# Walking through a minibinder for phosphoenolpyruvate–glycerone phosphotransferase

The target is phosphoenolpyruvate–glycerone phosphotransferase, possibly one domain of it.

Target sequence: MSLGIVVVSHVPEIAAGIQRLLGQVAQDVSITIAGGTDDNQVGTSLTKITQAFDANHADELLAFYDLGSAKMNLEMAIEMSDKTVHLYDTALIESAYTAASLLQAAVPLADVEAQLAPLKIK

Starting binder: SPALIELALKTKRFQEIVAIFSGDPEFQRRYEAVKRTPTERALSEALDYAAEHYEEGRRRWLAAQ

Co-folded model of the target and the binder:
């Protein structure tokens, strides 16, 4: 069972940029994104989040987000999904980067979560 | 799609938000708009309001229990 990453941001360009950054260190990790509203304005989209869950090749996902309404959309999407999704209230860029590099190195999820714990900010 | 939005409204998380903001007319207007026209935009407006006011809404809801 593989582990993948989903990045959710209110800004489409931030989500895309983080995906590119993570891709440099985690070439074998499935990384999908949901950035902005359906029409690419500042905000989040339940539709984009569900699509990012479905498009990810992994069956178990680590999800990172920027702002509070993103969390509400993520929580609804998790409830609606048949994938296992772990949601982290951590600093977005640093925690996503940490998770990606550790997953690329095949670090077990429990050890990844131990490294994420100091990054909790929400 | 309207079907996806309608499913989201039935989630436990969304129903909890509805309960927390049951006495807030600004949320109620947004919630009625989502029910009338279940679009991503209408849902987002309700959730953005809820996120911005969440701590105060939760505090009021707990005090009323």
């Amino acid at each position: 069972m593989s582990l993948g990453i989903v990045v959710v941001s209110h800004v489409p360009e931030i989500a895309a940029g983080i995906q590119r950054l993570l891709g440099q260190v985690a070439q074998d990790v499935s990384i999908t994104i949901a950035g902005g509203t359906d029409d690419n304005q500042v905000g989040t989209s339940l539709t984009k989040i569900t699509q990012a869950f479905d498009a990810n090749h992994a069956d178990e996902l680590l999800a990172f987000y920027d702002l509070g309404s993103a969390k509400m959309n993520l929580e609804m999407a998790i409830e609606m999904s048949d994938k296992t999704v772990h949601l982290y209230d951590t600093a977005l860029i640093e925690s996503a980067y940490t998770a990606a590099s550790l997953l690329q190195a095949a670090v077990p999820l429990a050890d990844v979560e131990a490294q994420l714990a100091p990054l909790k900010i929400k | 799609s309207p079907a996806l939005i309608e499913l989201a409204l039935k989630t436990k998380r969304f129903q909890e938000i509805v309960a927390i903001f049951s006495g807030d007319p600004e949320f109620q207007r947004r919630y009625e708009a989502v029910k009338r026209t279940p679009t991503e935009r209408a849902l987002s407006e309700a959730l953005d309001y809820a996120a911005e006011h969440y701590e105060e809404g939760r505090r009021r809801w707990l005090a009323a229990q």

The structures are modelled, and each effect on binding is a computational judgement based on how a structure prediction model scored the interface; nothing here was measured.

## Round 1: A50L

The first mutation, A50L, fell in helix 4 of the binder. It was a far poorer predicted binder than the starting design, which therefore stayed as the reference. In the reference, the small A50 packed against the target's M72. With L50, the model could not settle on a trustworthy placement against the target, so there were no new contacts to read. A likely reason is size: leucine is much bulkier than alanine, and the space beside M72 may be too tight for it.

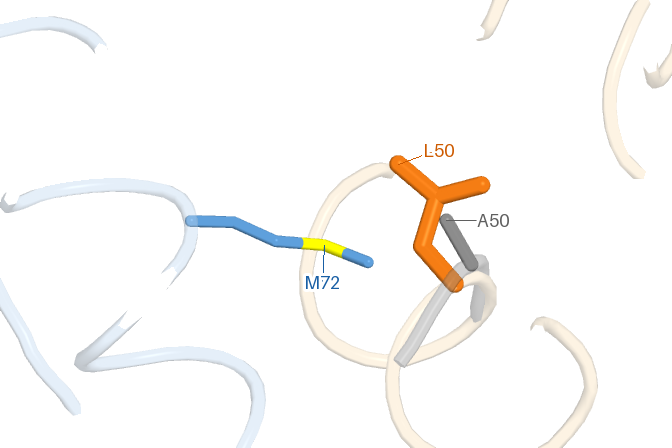
The A50L mutation laid onto the earlier design's pose, with the old side chain in gray, the new one in orange and the target's M72 in blue. Dashes in these pictures mark polar contacts in a single prediction; the text goes by what most predictions agree on, which may be fewer bonds.

## Round 2: A51H

A51H changed the next residue along helix 4, and it ranked lower than the reference, which was kept. A51 had rested against the target's S69 and M72. H51 kept both neighbors and also reached the target's G68, so the mutation added contact and still lost ground. Perhaps the larger, polar imidazole ring was a poor exchange for a compact methyl group here. More contact does not guarantee a better prediction.

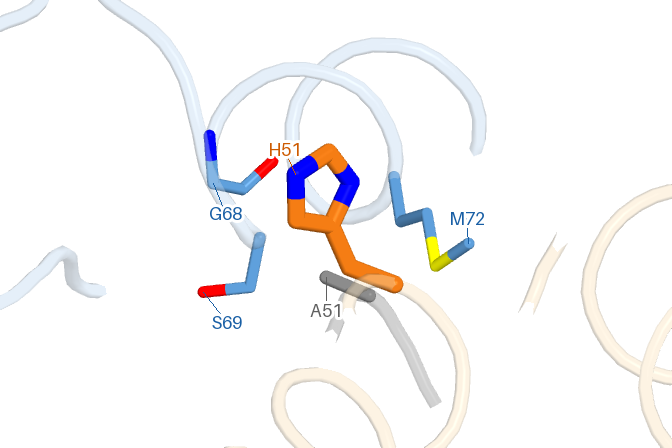
The A51H mutation beside the target's G68, S69 and M72.

## Round 3: L4W

L4W, in helix 1, ranked far lower than the reference and was not carried forward. L4 had packed against three target residues: L46, T47 and M80. W4 held on to M80 alone. There was also a cost in helix 4, where the binder's E40 lost its packing against the target's D38 and one hydrogen bond to the backbone of the target's T47. The bulk of tryptophan probably fitted poorly in a spot that leucine had filled well.

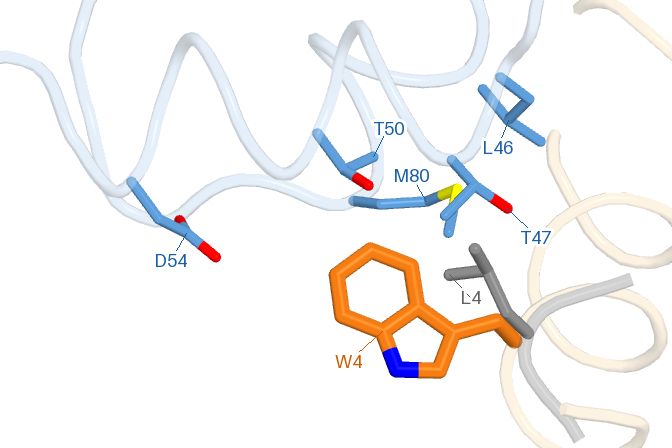
The L4W mutation, shown with the target's L46, T47, T50, D54 and M80.

## Round 4: L7W

L7W, one turn further along helix 1, was a poorer predicted binder, and the reference stood. L7 had packed against the target's M80, and W7 did the same. The listed contacts therefore do not explain the drop. Size is one possible factor, since tryptophan is much larger than leucine, but that remains a guess.

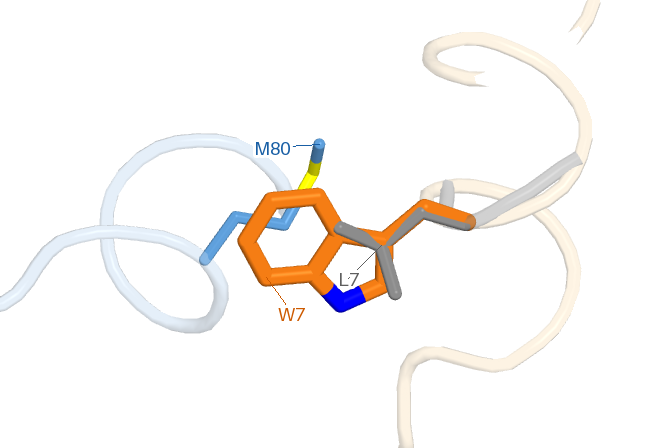
The L7W mutation next to the target's M80.

## Round 5: Y54L

Y54L, toward the far end of helix 4, ranked lower than the reference, which remained in place. Both the original Y54 and the new L54 packed against the target's M72, so the contact itself survived. What changed was its character: leucine has no aromatic ring and no hydroxyl. The loss of the broad ring against a methionine may account for the poorer prediction, though the contacts alone cannot show it.

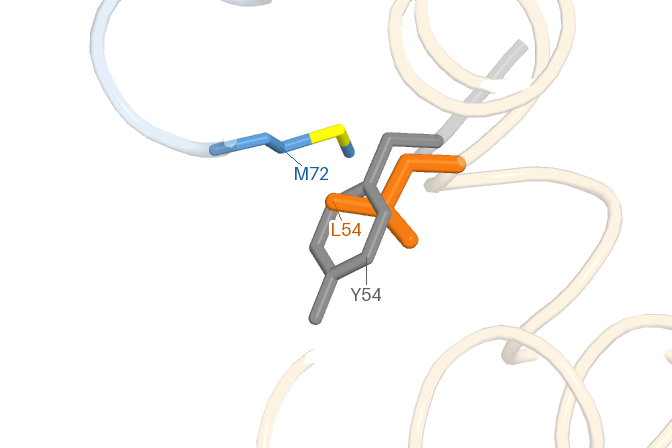
The Y54L mutation facing the target's M72.

## Round 6: D48L

D48L, in the middle of helix 4, was a poorer predicted binder and was dropped. D48 had made a hydrogen bond to the target's S69. L48 cannot form one through its side chain, and it was left with only a faint touch on that serine. The simplest inference is that a polar partner was replaced by a greasy one that had little to pack against.

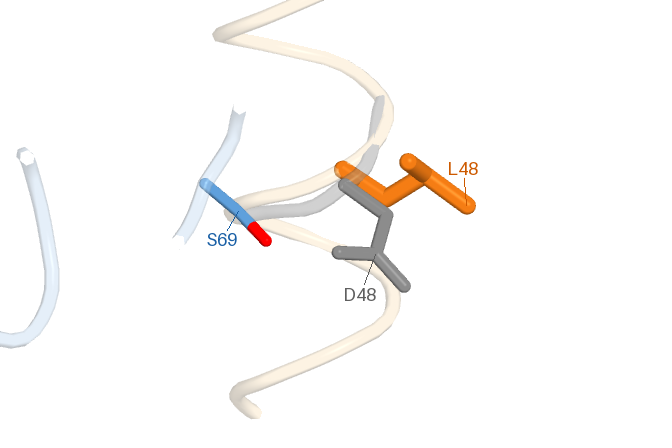
The D48L mutation at the target's S69.

## Round 7: A8F

A8F, in helix 1, ranked far lower than the reference, which was retained. A8 had only grazed the target's L46, M76 and M80, which might suggest room to fill. Yet with F8 the model gave no placement it could stand behind. The gap was probably too small for an aromatic ring, so light contact here seems to signal closeness rather than an empty pocket.

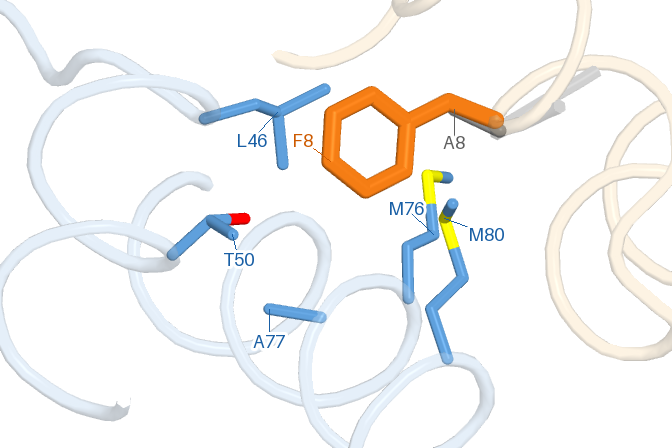
The A8F mutation among the target's L46, T50, M76, A77 and M80.

## Round 8: L43V

L43V, in helix 4, was a poorer predicted binder, so the reference did not change. L43 had packed against the target's L46, and V43 kept no steady contact with the target at all. Nearby, the binder's L4 picked up packing on the target's T50, while E40 lost its packing on D38. Valine is shorter than leucine, and it probably no longer reached far enough.

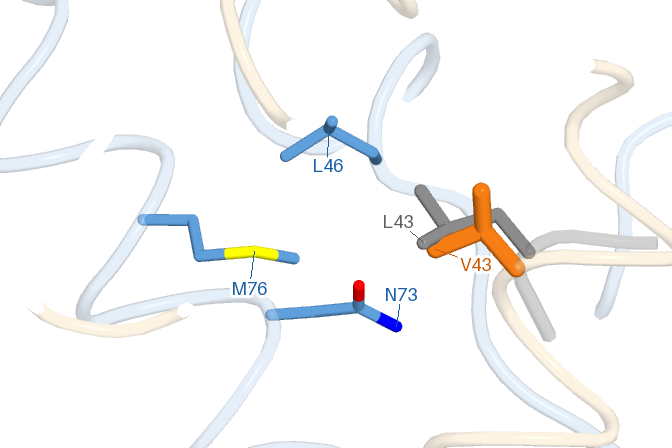
The L43V mutation near the target's L46, N73 and M76.

## Round 9: A50W

A50W returned to the position of round 1 and ranked far lower than the reference, which was kept. The alanine's packing on the target's M72 was again replaced by a pose too uncertain to interpret. Tryptophan is larger still than leucine, so this result fits the idea that bulk is not accepted at position 50.

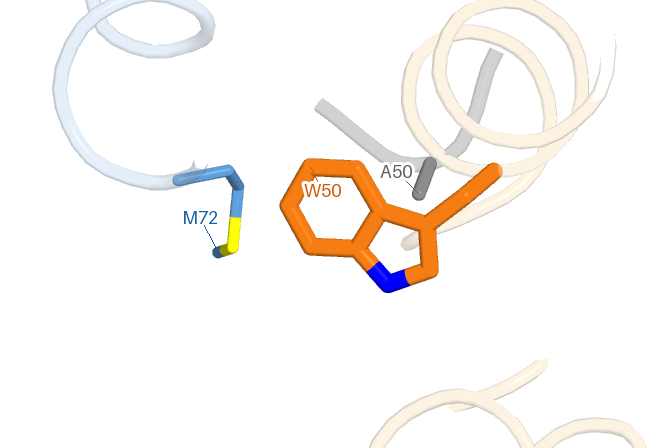
The A50W mutation by the target's M72.

## Round 10: A50S

A50S tried a small side chain at the same position. It too was a poorer predicted binder, though the drop was not as severe as with leucine or tryptophan, and the reference held. S50 barely reached the target's M72, where A50 had packed properly. Since serine is close to alanine in size, its polar hydroxyl is the likelier problem beside a hydrophobic methionine.

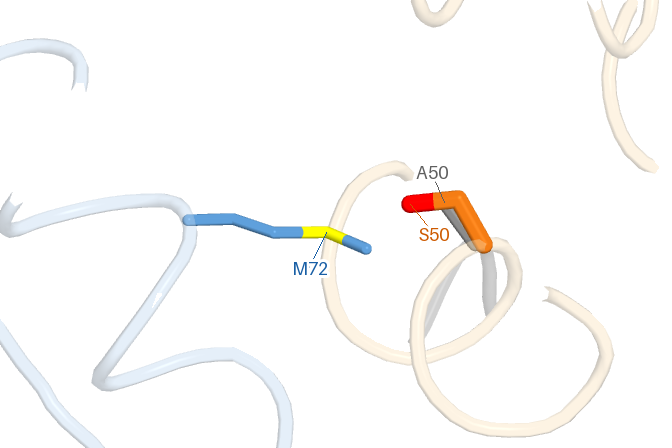
The A50S mutation at the target's M72.

## Round 11: Y54Q

Y54Q, back near the end of helix 4, ranked far lower than the reference and was set aside. The binder shifted on the target's surface. Instead of packing on the target's M72, Q54 packed on the target's V42 and its side chain hydrogen-bonded to that residue's backbone. Glutamine is polar and lacks an aromatic ring, so it was probably a weak substitute for tyrosine against M72. A new hydrogen bond did not make up for the altered pose.

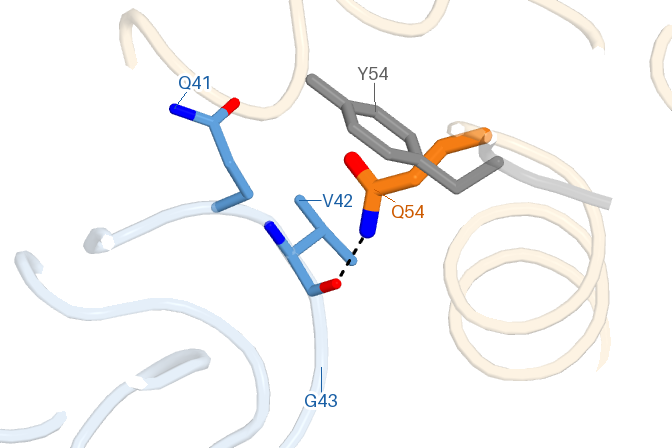
The Y54Q mutation with the old binder laid onto the new pose, near the target's Q41, V42 and G43.

## Round 12: A8V

A8V placed a modest side chain at the helix 1 position tried in round 7. It was still a far poorer predicted binder, and the reference stayed. The light touches of A8 on the target's L46, M76 and M80 gave way to a pose the model could not support. Valine is much smaller than phenylalanine, so even a little extra bulk may be too much here.

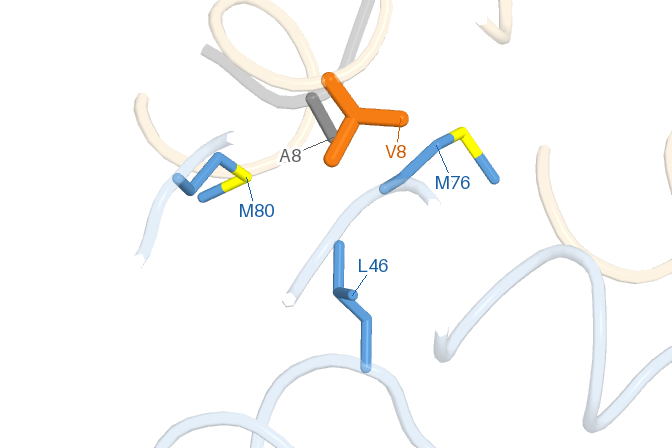
The A8V mutation beside the target's L46, M76 and M80.

## Round 13: E40L

E40L, near the start of helix 4, ranked far lower than the reference, which was not replaced. E40 had been busy: its side chain hydrogen-bonded to the backbone of the target's L46 and T47 and to T47's side chain, and it packed on D38, S45 and L46. Its one apparent flaw was sitting close to D38, which is also negative. L40 removed that clash of charge, but it also removed the hydrogen bonding, and no dependable pose remained. The bonds probably mattered more than the repulsion.

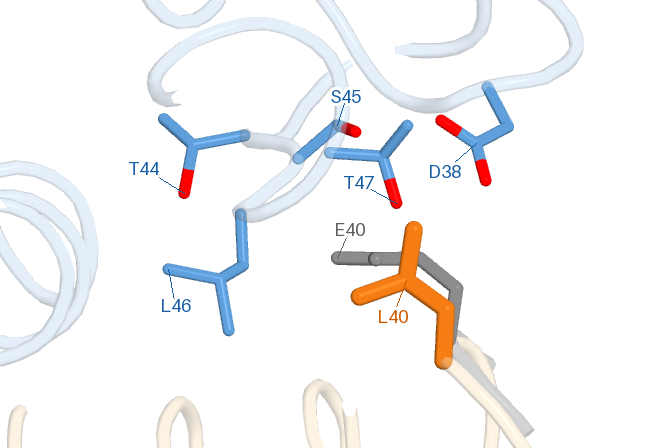
The E40L mutation with the target's D38, T44, S45, L46 and T47.

## Round 14: S44Q

S44Q, also in helix 4, was a better predicted binder than the reference, and it became the new reference. S44 had scarcely met the target's T44. Q44 packed on that threonine and hydrogen-bonded to both T44 and N73 of the target. Glutamine is longer than serine and still polar, which plausibly let it reach polar neighbors that serine could not.

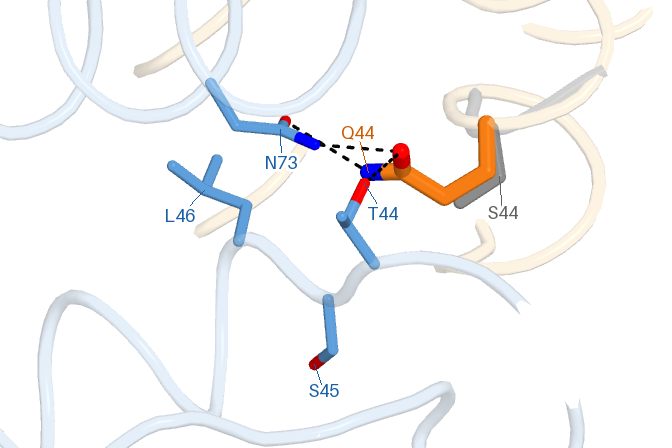
The S44Q mutation with the target's T44, S45, L46 and N73.

## Round 15: A8V

A8V was tried again, this time on the reference carrying Q44. It ranked far lower once more, and the reference was unchanged. This time there was a pose to read: V8 packed on the target's L46 and M80, more firmly than A8 had. Meanwhile E40 lost its packing on S45 and its hydrogen bonds to the backbone of L46 and T47. The extra bulk in helix 1 may have disturbed how helix 4 sat.

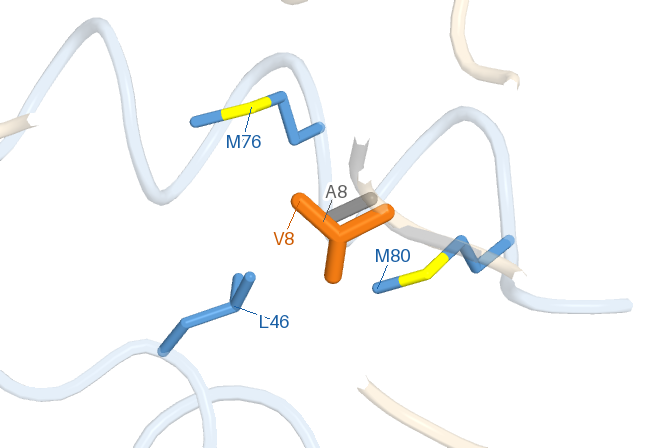
The A8V mutation in the Q44 background, with the target's L46, M76 and M80.

## Round 16: E40R

E40R reversed the charge at position 40 and was a poorer predicted binder, so the reference with Q44 remained. An arginine near the target's D38 sounds attractive, but R40 only packed on T47, and the hydrogen bonds of E40 were gone. Q44 gained a side-chain hydrogen bond to the backbone of the target's L46, while T11 lost M76, L43 lost L46 and D48 lost its bond to S69. Opposite charge apparently could not replace what the glutamate had been doing.

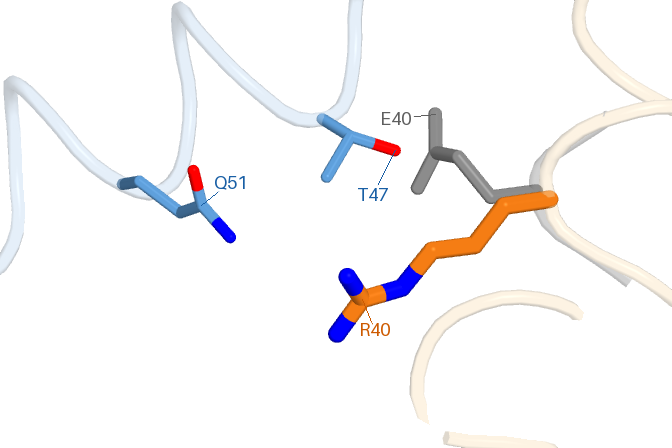
The E40R mutation with the old binder laid onto the new pose, near the target's T47 and Q51.

## Round 17: L7K

L7K revisited the helix 1 position of round 4. It was a better predicted binder than the reference and replaced it. L7 had packed on the target's M80, and K7 did too, so the contacts do not reveal the source of the gain. One possibility is that lysine's long carbon chain can rest on the methionine while its charged end stays in water.

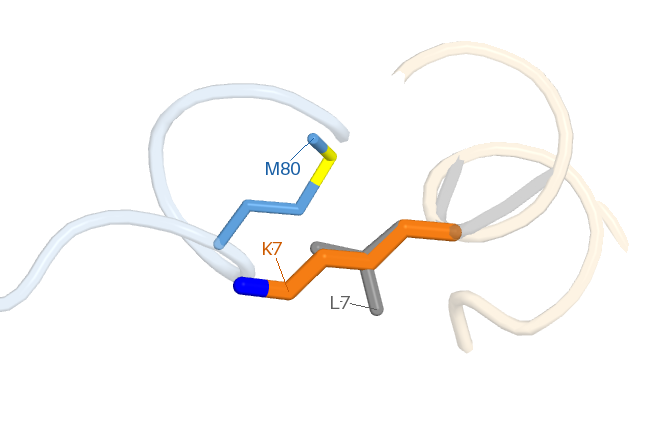
The L7K mutation against the target's M80.

## The final design

The overall best design carries S44Q and L7K, and it ranks far higher than the starting design as a predicted binder.

Final binder: SPALIEKALKTKRFQEIVAIFSGDPEFQRRYEAVKRTPTERALQEALDYAAEHYEEGRRRWLAAQ

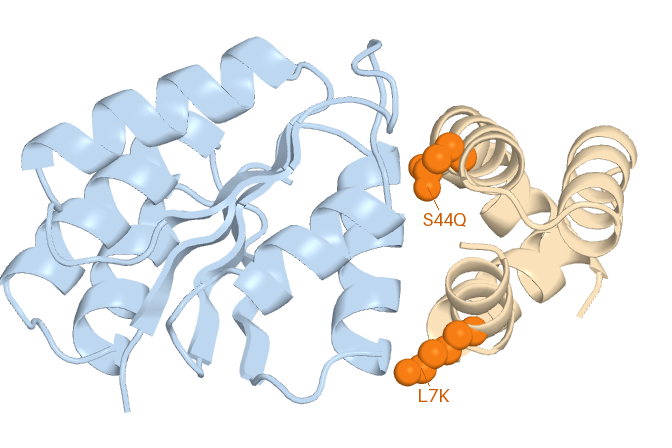
The whole final complex, with the target in pale blue, the binder in pale orange and the changed side chains as orange spheres.

## What this target wants from a binder

The predictions favor a binder that lays hydrophobic side chains along the target's methionines and places polar groups precisely at the edges.

In helix 1, position 4 favors leucine over tryptophan. Position 8 favors alanine, since both valine and phenylalanine fared far worse. Position 7 accepted lysine and did poorly with tryptophan, for reasons the contacts leave open.

In helix 4, position 50 wants a side chain both small and nonpolar, and position 51 favored alanine over histidine. Position 43 needs leucine's reach toward L46, and position 54 favors tyrosine against M72. The polar positions are just as particular: E40 and D48 were better kept for their hydrogen bonds, and Q44 gained by reaching T44 and N73.

Other contacts were never tested by mutation. F14, I17 and L47 pack on the target's M72 or M76, R13 forms a salt bridge with E75, and the backbones of K12 and R13 hydrogen-bond to E79. They look worth keeping, but that is an expectation only.

The main things to avoid are added bulk where the helices sit close to the target, swapping a hydrogen-bonding side chain for a greasy one, and judging a mutation by charge or contact alone.